Mutations in an antibody Fv modelled against a Hyphomicrobiales membrane protein

The starting design is an antibody Fv set against a mostly helical site on an integral membrane protein from Hyphomicrobiales, possibly a single domain of it. Nothing here was measured: all structures and effects on binding are computed predictions.

Target: MISNFIGWIFALLVVDPLQAEIQQQAERARLPVEIVRQSQACLTSQGPKLIERAAGDYGWAAATVVSIAIGHTAPAELLDGSDPQCAALVGALKGADEGA

Starting design: VH: EVQLQQSGPELVKPGASVKISCKASGYTFTDYSMNWMKQSPEKSLEWIGEIGSSSGITTDNQKFKAKATLTVDKSSSTAYMQLKSLTSEDSAVYYCARGLLYYWGQGTSVTVSS VL: DIVLTQSPASLAVSLGQRATISCRASESIGESFGNMLQWYQQKPGQPPKVLIYAVFGLESGVPARFSGSGSGTDFSLNIHPVEEDDIAMYFCQQNSPFSITFGGGTKLEIK

Predicted complex (target, then binder):
Amino acid sequence: MISNFIGWIFALLVVDPLQAEIQQQAERARLPVEIVRQSQACLTSQGPKLIERAAGDYGWAAATVVSIAIGHTAPAELLDGSDPQCAALVGALKGADEGA
Amino acid sequence: EVQLQQSGPELVKPGASVKISCKASGYTFTDYSMNWMKQSPEKSLEWIGEIGSSSGITTDNQKFKAKATLTVDKSSSTAYMQLKSLTSEDSAVYYCARGLLYYWGQGTSVTVSS
Amino acid sequence: DIVLTQSPASLAVSLGQRATISCRASESIGESFGNMLQWYQQKPGQPPKVLIYAVFGLESGVPARFSGSGSGTDFSLNIHPVEEDDIAMYFCQQNSPFSITFGGGTKLEIK
Repeated sequence: MISNFIGWIFALLVVDPLQAEIQQQAERARLPVEIVRQSQACLTSQGPKLIERAAGDYGWAAATVVSIAIGHTAPAELLDGSDPQCAALVGALKGADEGA
Repeated sequence: EVQLQQSGPELVKPGASVKISCKASGYTFTDYSMNWMKQSPEKSLEWIGEIGSSSGITTDNQKFKAKATLTVDKSSSTAYMQLKSLTSEDSAVYYCARGLLYYWGQGTSVTVSS
Repeated sequence: DIVLTQSPASLAVSLGQRATISCRASESIGESFGNMLQWYQQKPGQPPKVLIYAVFGLESGVPARFSGSGSGTDFSLNIHPVEEDDIAMYFCQQNSPFSITFGGGTKLEIK
């Protein structure tokens, strides 16, 4: 019960906004539509795993929310680039940042 | 690879207690909570409760509060569920599952018979 | 607690046809990843195996003939085409902020 609530808060503050942030970064970098479309598959794979971690590790969850709130961590940095459904998206977003 | 290995089947008499273990491997045990479920024959799954593997804090389904006690041993990466004052209604398969229930143990059959 | 009502309780489908299993929630399950609906397959003597995360997401290694859909209070699992390996029990399950609940299950058989 308490852990589901913490996971829910983490979803509202961190995971749910990831879709919008990815779309904004992809538009700025003019990424291929195929890679933007893959962002939904990536979030569907990674979102539940991030929430599972947050629900089980309150210290990590709190530190992550704070780090994002103060601008130290971008939410997209939480995505695991080794996940096949996320690899292209993560690689493209990193390339866009460095190319600027 | 995430694995949850449960202890073997239990055949016990009414009024007894059993302690079921769930040993975790393939991940950092303290990063995730552990959940326990009951599945009786021809019934749906029921959530018994959850325990934080680092904190030891439990959240219990009130139906099972007097029946089940959840504990963890961080040093062995093992979660435990003790069932007490067993009756024939407690005969079921019991599962542990990590966090949001994506990884399950193989189940532990408990049979209560006179 | 959110009550999940599955229908039908039992379903017999010819090989190669479509099976549709319904799950109705007593309260709306939103589009947030923090309030998710999953689908599980359970074969005799085995633990449940996750098929679908978060209404739509197919678990790795699960065939594409499985798909999930729905929103609000109404959700569906579709299997097309149905194969003999699909004979099993199917459950929906939700993670709301305050509870974990399961549907009553649907038995799929081949006729």

Binder residues are labelled VH or VL and numbered sequentially along each chain; unlabelled residues belong to the target. CDR-L3 and CDR-H2 meet the target's N-terminal stretch, from M1 to W8. CDR-L1 hydrogen-bonds to D16 and lies against a largely nonpolar patch that includes V15, L43, P48 and I51. CDR-H1 and CDR-H3 cover the charged residues E52 and R53. Each variant is made from, and compared with, the best design so far, called the template.

1. VH L100→T changes a CDR-H3 leucine that rests against E52. The result is a predicted loss of binding, and the Fv can no longer be placed reliably. Threonine is short and branches close to the backbone, so it may fail to reach the surface that leucine covers.

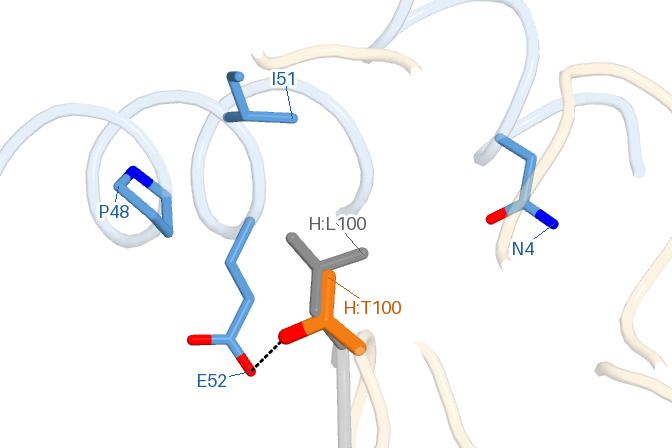
VH L100→T near target N4, P48, I51 and E52, with the old side chain gray, the new one orange and target residues blue. Throughout, dashed lines are the polar contacts of just the one model drawn; a bond that most other predictions lack is treated as absent in the text.

2. VH G99→K puts a long, positive side chain on a CDR-H3 glycine that only grazes E52. A large loss is predicted, with no dependable binding geometry. Although lysine could in principle pair with E52, the position probably lacks room for it, or the loop needs a backbone shape that glycine permits.

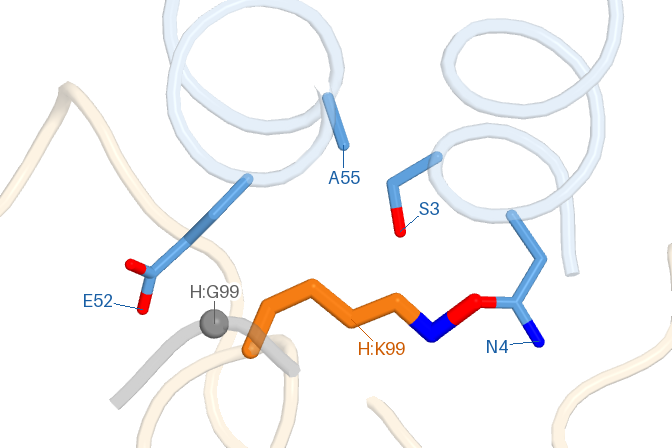
VH G99→K with target S3, N4, E52 and A55.

3. VH T59→L and VL P97→Y are made together. The threonine contacts M1, while the proline lies against W8 and shares a backbone hydrogen bond with F5. The pair is predicted to diminish binding and leaves the pose uncertain. Removing proline may loosen CDR-L3 where its backbone meets the target, but either mutation could be responsible.

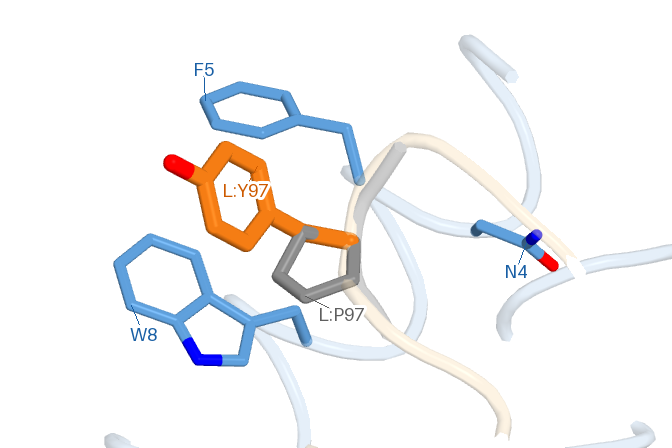
VL P97→Y with target N4, F5 and W8.

4. VL F33→Y adds a hydroxyl to the CDR-L1 ring that contacts V15, L43, T44, G47, P48 and I51, at a position whose backbone hydrogen-bonds to D16. Predicted binding is essentially unchanged, and the template stays. Tyrosine gives up G47 and I51 but keeps the rest, which suggests that the patch does not demand an exact fit.

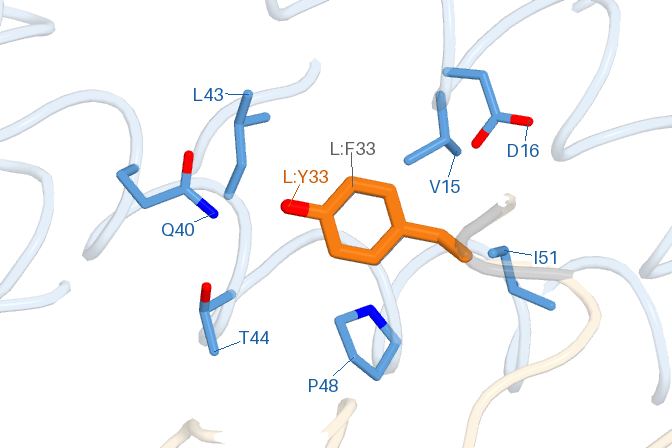
VL F33→Y with target V15, D16, Q40, L43, T44, P48 and I51.

5. This variant combines VH Y32→E, VH Y102→I and VL S99→Y. VH Y32 lies across E52 and R53, VH Y102 rests on P48, and VL S99 brushes N4. Together they are predicted to diminish binding sharply, and no trustworthy pose emerges. Loss of the rings, a new negative charge beside E52 and added bulk near N4 are all plausible causes.

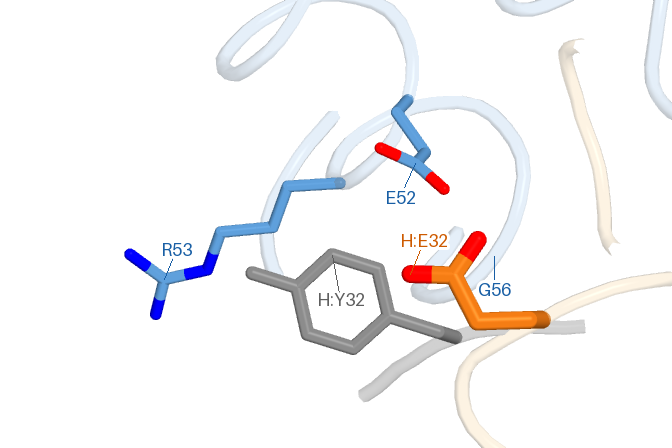
VH Y32→E with target E52, R53 and G56.

6. VH Y32→K and VH R98→H replace the tyrosine over E52 and R53 and the arginine that forms a salt bridge with E52. The outcome is a large predicted loss, with the Fv's placement unresolved. Histidine is shorter than arginine and mostly neutral, so it is unlikely to preserve the bridge. Variants with either charge at VH 32 have now fared poorly, hinting that the ring matters, although neither isolates it.

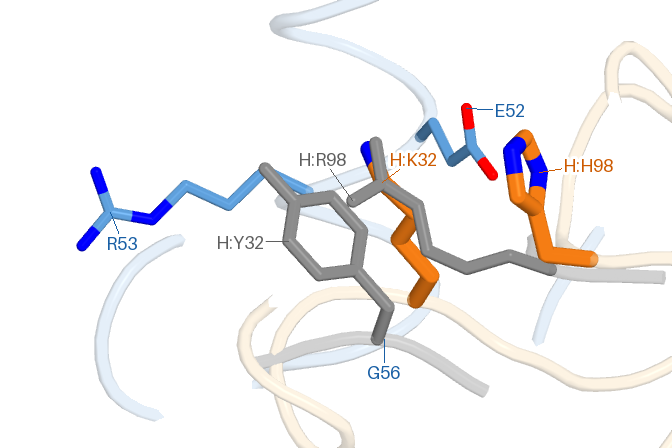
VH Y32→K and VH R98→H with target E52, R53 and G56.

7. VH T59→M, VH G99→H and VL F33→L alter, respectively, the contact with M1, the glycine beside E52 and the ring on the nonpolar patch. Predicted binding falls steeply, and the model settles on no clear arrangement. Crowding at VH 99 is a reasonable suspect, since lysine there was enough to cause a similar loss.

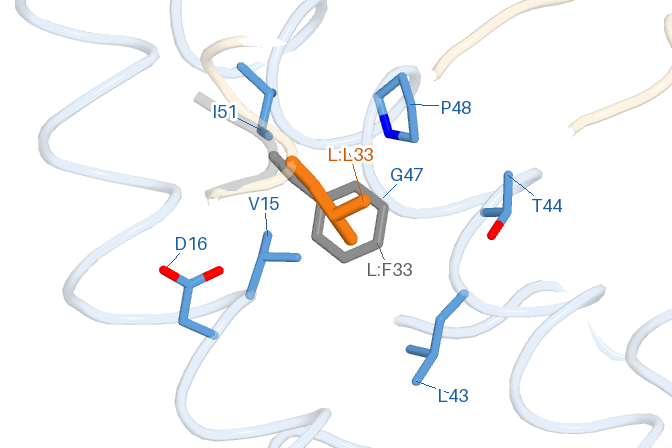
VL F33→L with target V15, D16, L43, T44, G47, P48 and I51.

8. VH G52→F places a ring on a CDR-H2 glycine that has no consistent contact with the target. This is predicted to boost binding, and the variant becomes the template. The phenylalanine lies against S3, G56 and Y58, probably filling vacant space between the target's N-terminal stretch and its residues around G56. Elsewhere, VH T59 shifts from M1 to I2, VH Y102 reaches E52, and VL F33 reaches Q19.

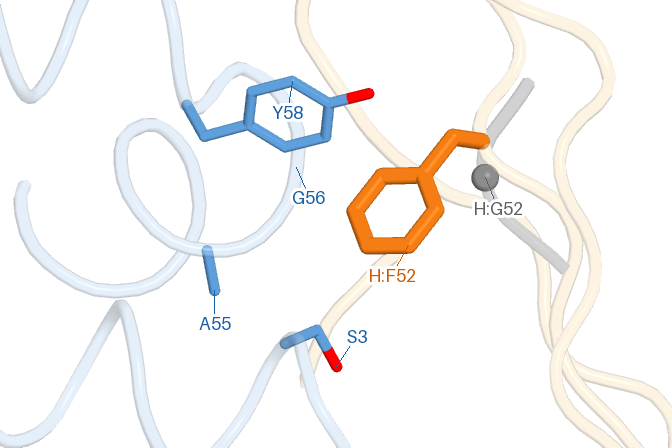
VH G52→F with target S3, A55, G56 and Y58.

9. VH L100→H replaces a leucine that now contacts I51 and E52 and has a backbone hydrogen bond to E52. There is no appreciable predicted change, so leucine stays. Histidine keeps those interactions and adds a hydrogen bond to N4, while the VH T59 contact with I2 and a salt bridge from VL E59 to K49 disappear. Taken with the threonine result, this suggests that reach matters more here than strict hydrophobicity.

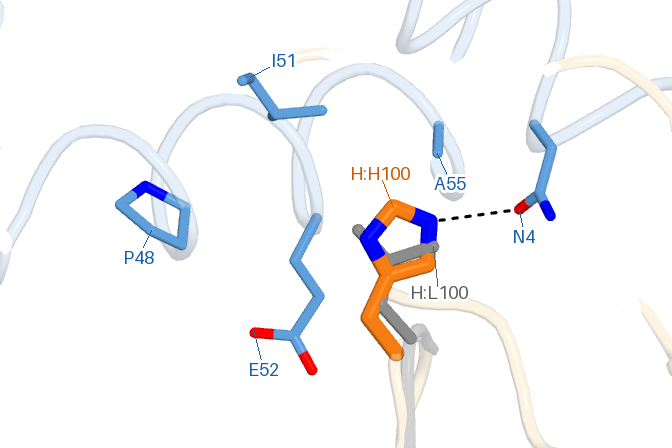
VH L100→H with target N4, P48, I51, E52 and A55.

10. VL F33→M substitutes a flexible chain for the ring, which in this template touches V15, Q19, L43, T44, P48 and I51. The prediction is level with the template, which is retained. Methionine covers just V15, G47 and P48 and keeps the backbone bond to D16; the VL E59 bridge to K49 is again absent. An aromatic ring appears unnecessary on this patch.

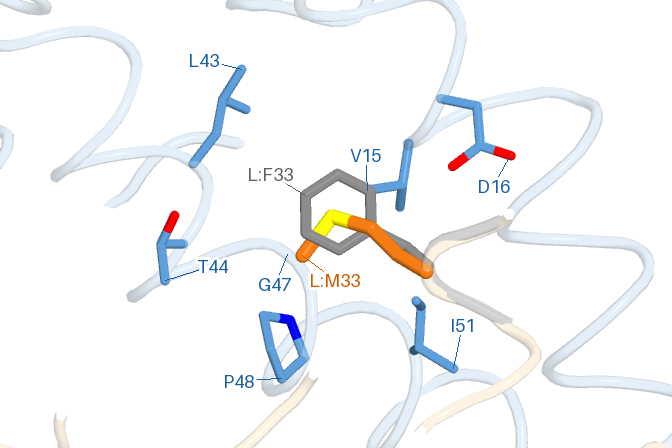
VL F33→M with target V15, D16, L43, T44, G47, P48 and I51.

11. VH D31→N is paired with VL F33→Y on the nonpolar patch. The aspartate forms a salt bridge with R53 but also sits near the like-charged D57. Neither a gain nor a loss is predicted, and the pair is set aside. Asparagine only skims R53, G56 and D57, while tyrosine retains V15, L43 and the bond to D16. Giving up the R53 bridge may be offset by relieving repulsion from D57.

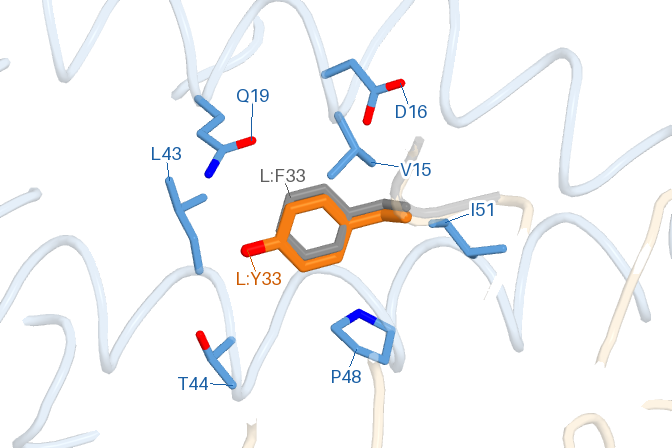
VL F33→Y with target V15, D16, Q19, L43, T44, P48 and I51.

12. VH T30→R and VL G57→L enlarge two peripheral residues, the first in marginal contact with G56 and D57, the second with T44. They give a predicted loss. Arginine forms no salt bridge with D57. Leucine does settle against T44, but VL F33 loses that contact and the VL E59 bridge to K49 goes. These small changes do not clearly explain the result.

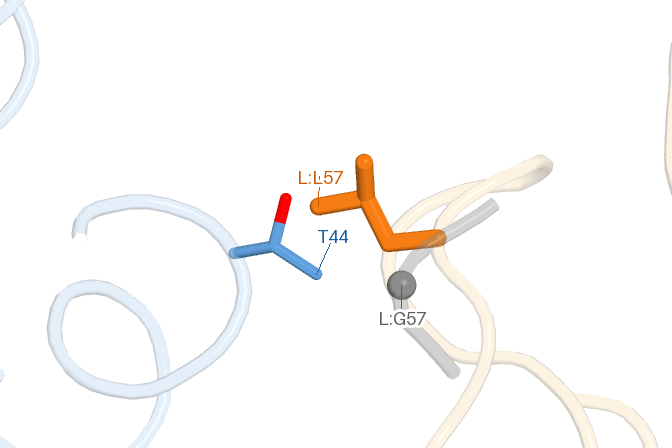
VL G57→L with target T44.

13. VH F52→I, VL G34→P and VL F98→W are introduced together. VH F52 contacts S3, G56 and Y58; VL G34 is loosely adjacent to W8, A11 and I51; and VL F98 rests on F5. Predicted binding holds steady, and the template is kept. Isoleucine makes only glancing contact with A55, G56 and Y58, tryptophan merely grazes M1, and the VL S32 hydrogen bond to D16 is lost. Proline now lies against W8 and might compensate, but the contacts do not readily explain the even outcome.

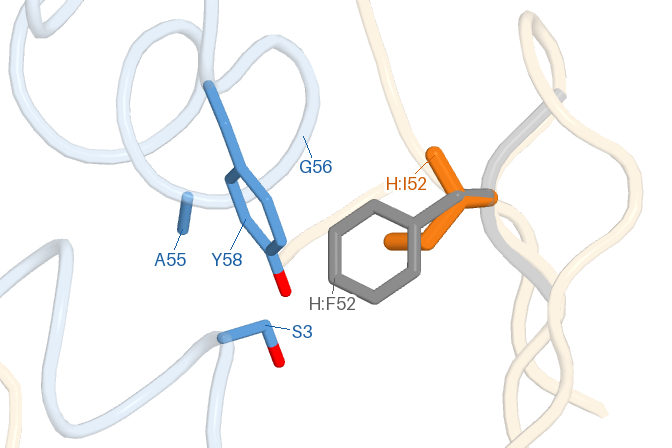
VH F52→I with target S3, A55, G56 and Y58.

14. VH S33→N lengthens a CDR-H1 serine that just reaches G56, and VL F33→L removes the ring from the nonpolar patch. A predicted gain makes this the new template. Asparagine hydrogen-bonds to S3 and lies against G56. Further hydrogen bonds link VH E50 to the backbone of I2 and S3, and VH S55 to Y58. Leucine keeps only V15, so the richer polar network is the likelier source of the gain, although neither mutation is tested alone.

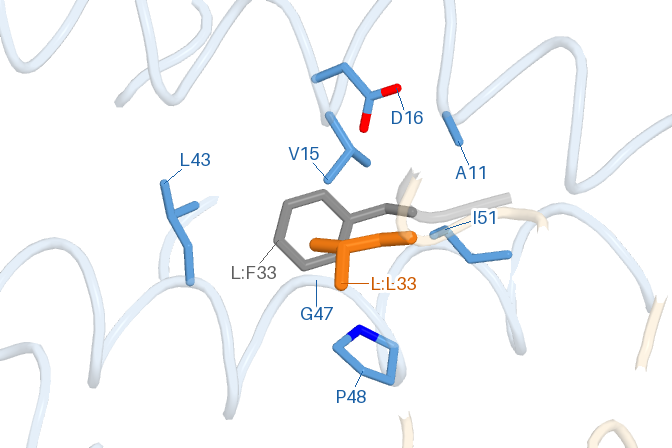
VL F33→L with target A11, V15, D16, L43, G47, P48 and I51.

15. VH L100→H, at the leucine against I51 and E52, is combined with VL F56→S, at a CDR-L2 residue with no lasting target contact. The predicted effect is negligible, and neither is carried forward. Histidine again preserves the leucine's interactions and hydrogen-bonds to N4, while serine stays clear of the target. The extra bond may do little more than repay the cost of taking a polar group out of water.

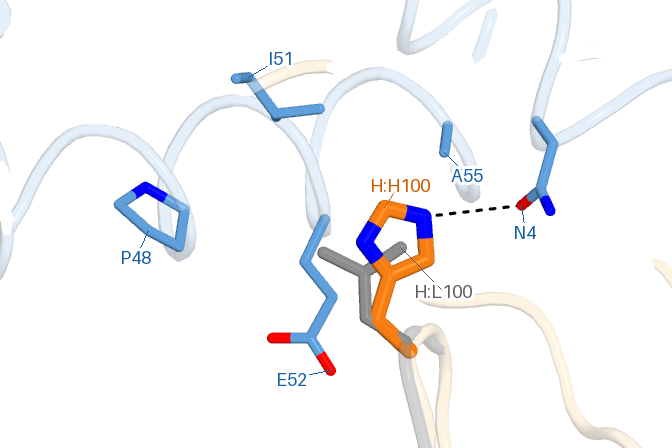
VH L100→H with target N4, P48, I51, E52 and A55.

16. VH D31→Q, VL N35→G and VL V55→T change the aspartate that bridges to R53 near D57, along with two residues that make no steady target contact. The combination is predicted to boost binding and becomes the template. Glutamine lies against R53 without placing a negative charge beside D57. The new VL residues remain off the target, but VL L33 gains G47 and P48 and VH Y102 regains E52, while VH L100 loses its backbone bond to E52. Charge relief may contribute, yet the earlier variant with asparagine at VH 31 gave no gain, so indirect effects of the VL mutations could matter as much.

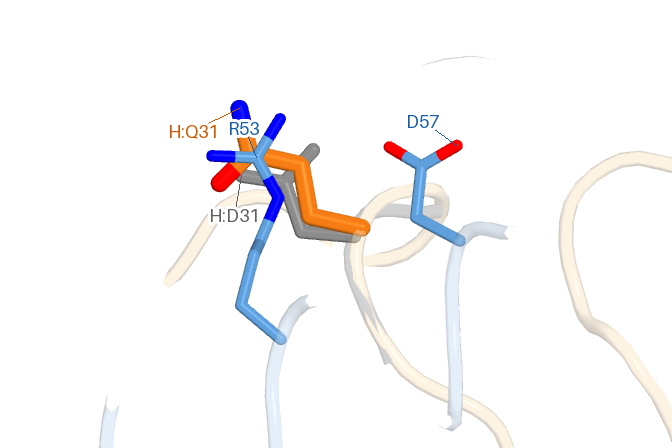
VH D31→Q with target R53 and D57.

17. VH Q31→N shortens the amide side chain resting on R53. Binding is predicted to be much the same, and glutamine stays. Asparagine keeps the contact and adds a hydrogen bond to R53, so either neutral amide seems to suit this position.

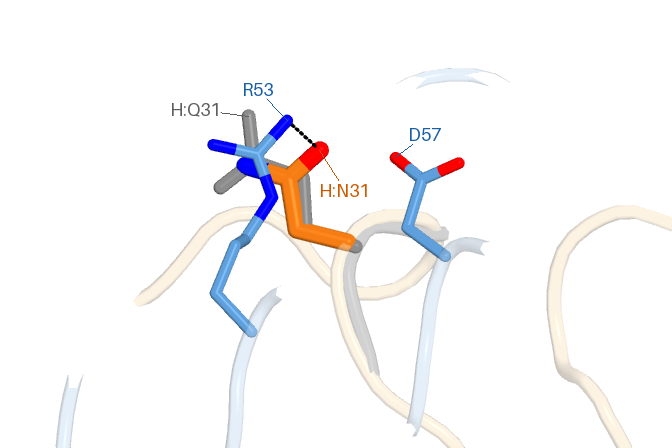
VH Q31→N with target R53 and D57.

18. VH N33→H replaces the asparagine that hydrogen-bonds to S3 and contacts G56. The variant is on a par with the template in predicted binding and is not adopted. Histidine preserves both interactions and also lies against S3 and A55. The shared ability to bond with S3 probably matters more than the added surface.

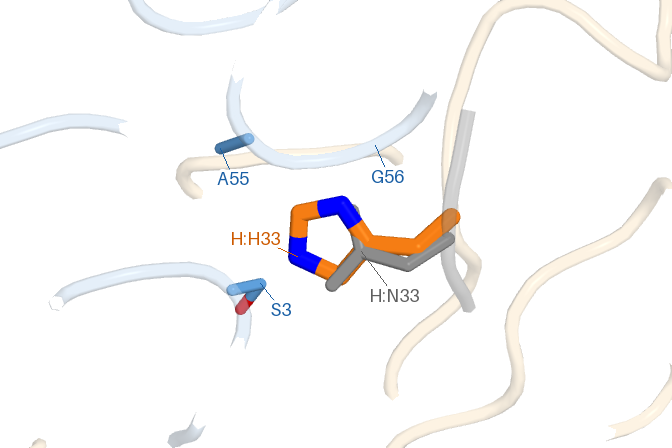
VH N33→H with target S3, A55 and G56.

The best design overall is variant 16, which carries VH D31→Q, S33→N and G52→F with VL F33→L, N35→G and V55→T. It shows a large predicted gain over the start, and its interface is modelled with confidence.

Final design: VH: EVQLQQSGPELVKPGASVKISCKASGYTFTQYNMNWMKQSPEKSLEWIGEIFSSSGITTDNQKFKAKATLTVDKSSSTAYMQLKSLTSEDSAVYYCARGLLYYWGQGTSVTVSS VL: DIVLTQSPASLAVSLGQRATISCRASESIGESLGGMLQWYQQKPGQPPKVLIYATFGLESGVPARFSGSGSGTDFSLNIHPVEEDDIAMYFCQQNSPFSITFGGGTKLEIK

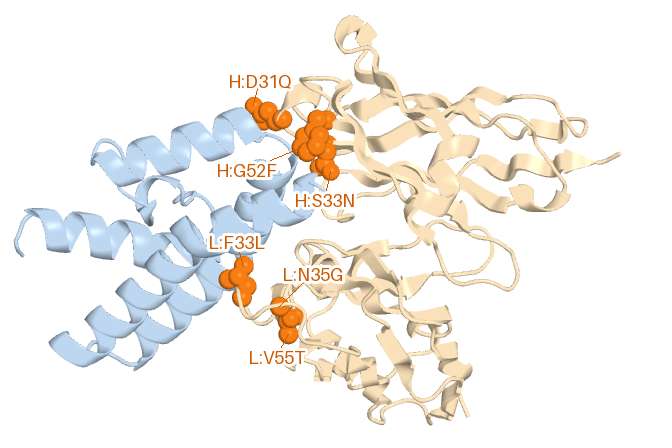
The final complex, with the target pale blue, the binder pale orange and side chains that differ from the start as orange spheres.

The predictions favor a binder that engages both the target's N-terminal stretch and the surface from P48 to Y58. Around S3, G56 and Y58, they favor filling the space at VH 52, where phenylalanine gives the only gain traceable to a single mutation, though isoleucine is tolerated in one combination. Polar partners surround it: asparagine or histidine at VH 33 and glutamate at VH 50 for S3, and serine at VH 55 for Y58. CDR-L3 supplies backbone hydrogen bonds to N4 and F5, with VL P97 against W8.

At E52 and R53, the favored arrangement keeps the VH R98 salt bridge, the rings of VH Y32 and Y102, a residue with the reach of leucine or histidine at VH 100, and a neutral amide at VH 31. The patch around V15 and P48 is more permissive, accepting phenylalanine, tyrosine, methionine or leucine at VL 33, with VL S32 bonding to nearby D16.

The clearest things to avoid are a large side chain at VH 99 and shortening VH 100 to threonine. Charge at VH 32, larger residues at VH 59, replacement of VH R98, VH Y102 or VL P97, and added bulk at VH 30, VL 57 or VL 99 also accompany predicted losses, but only in combinations, so their individual costs remain uncertain.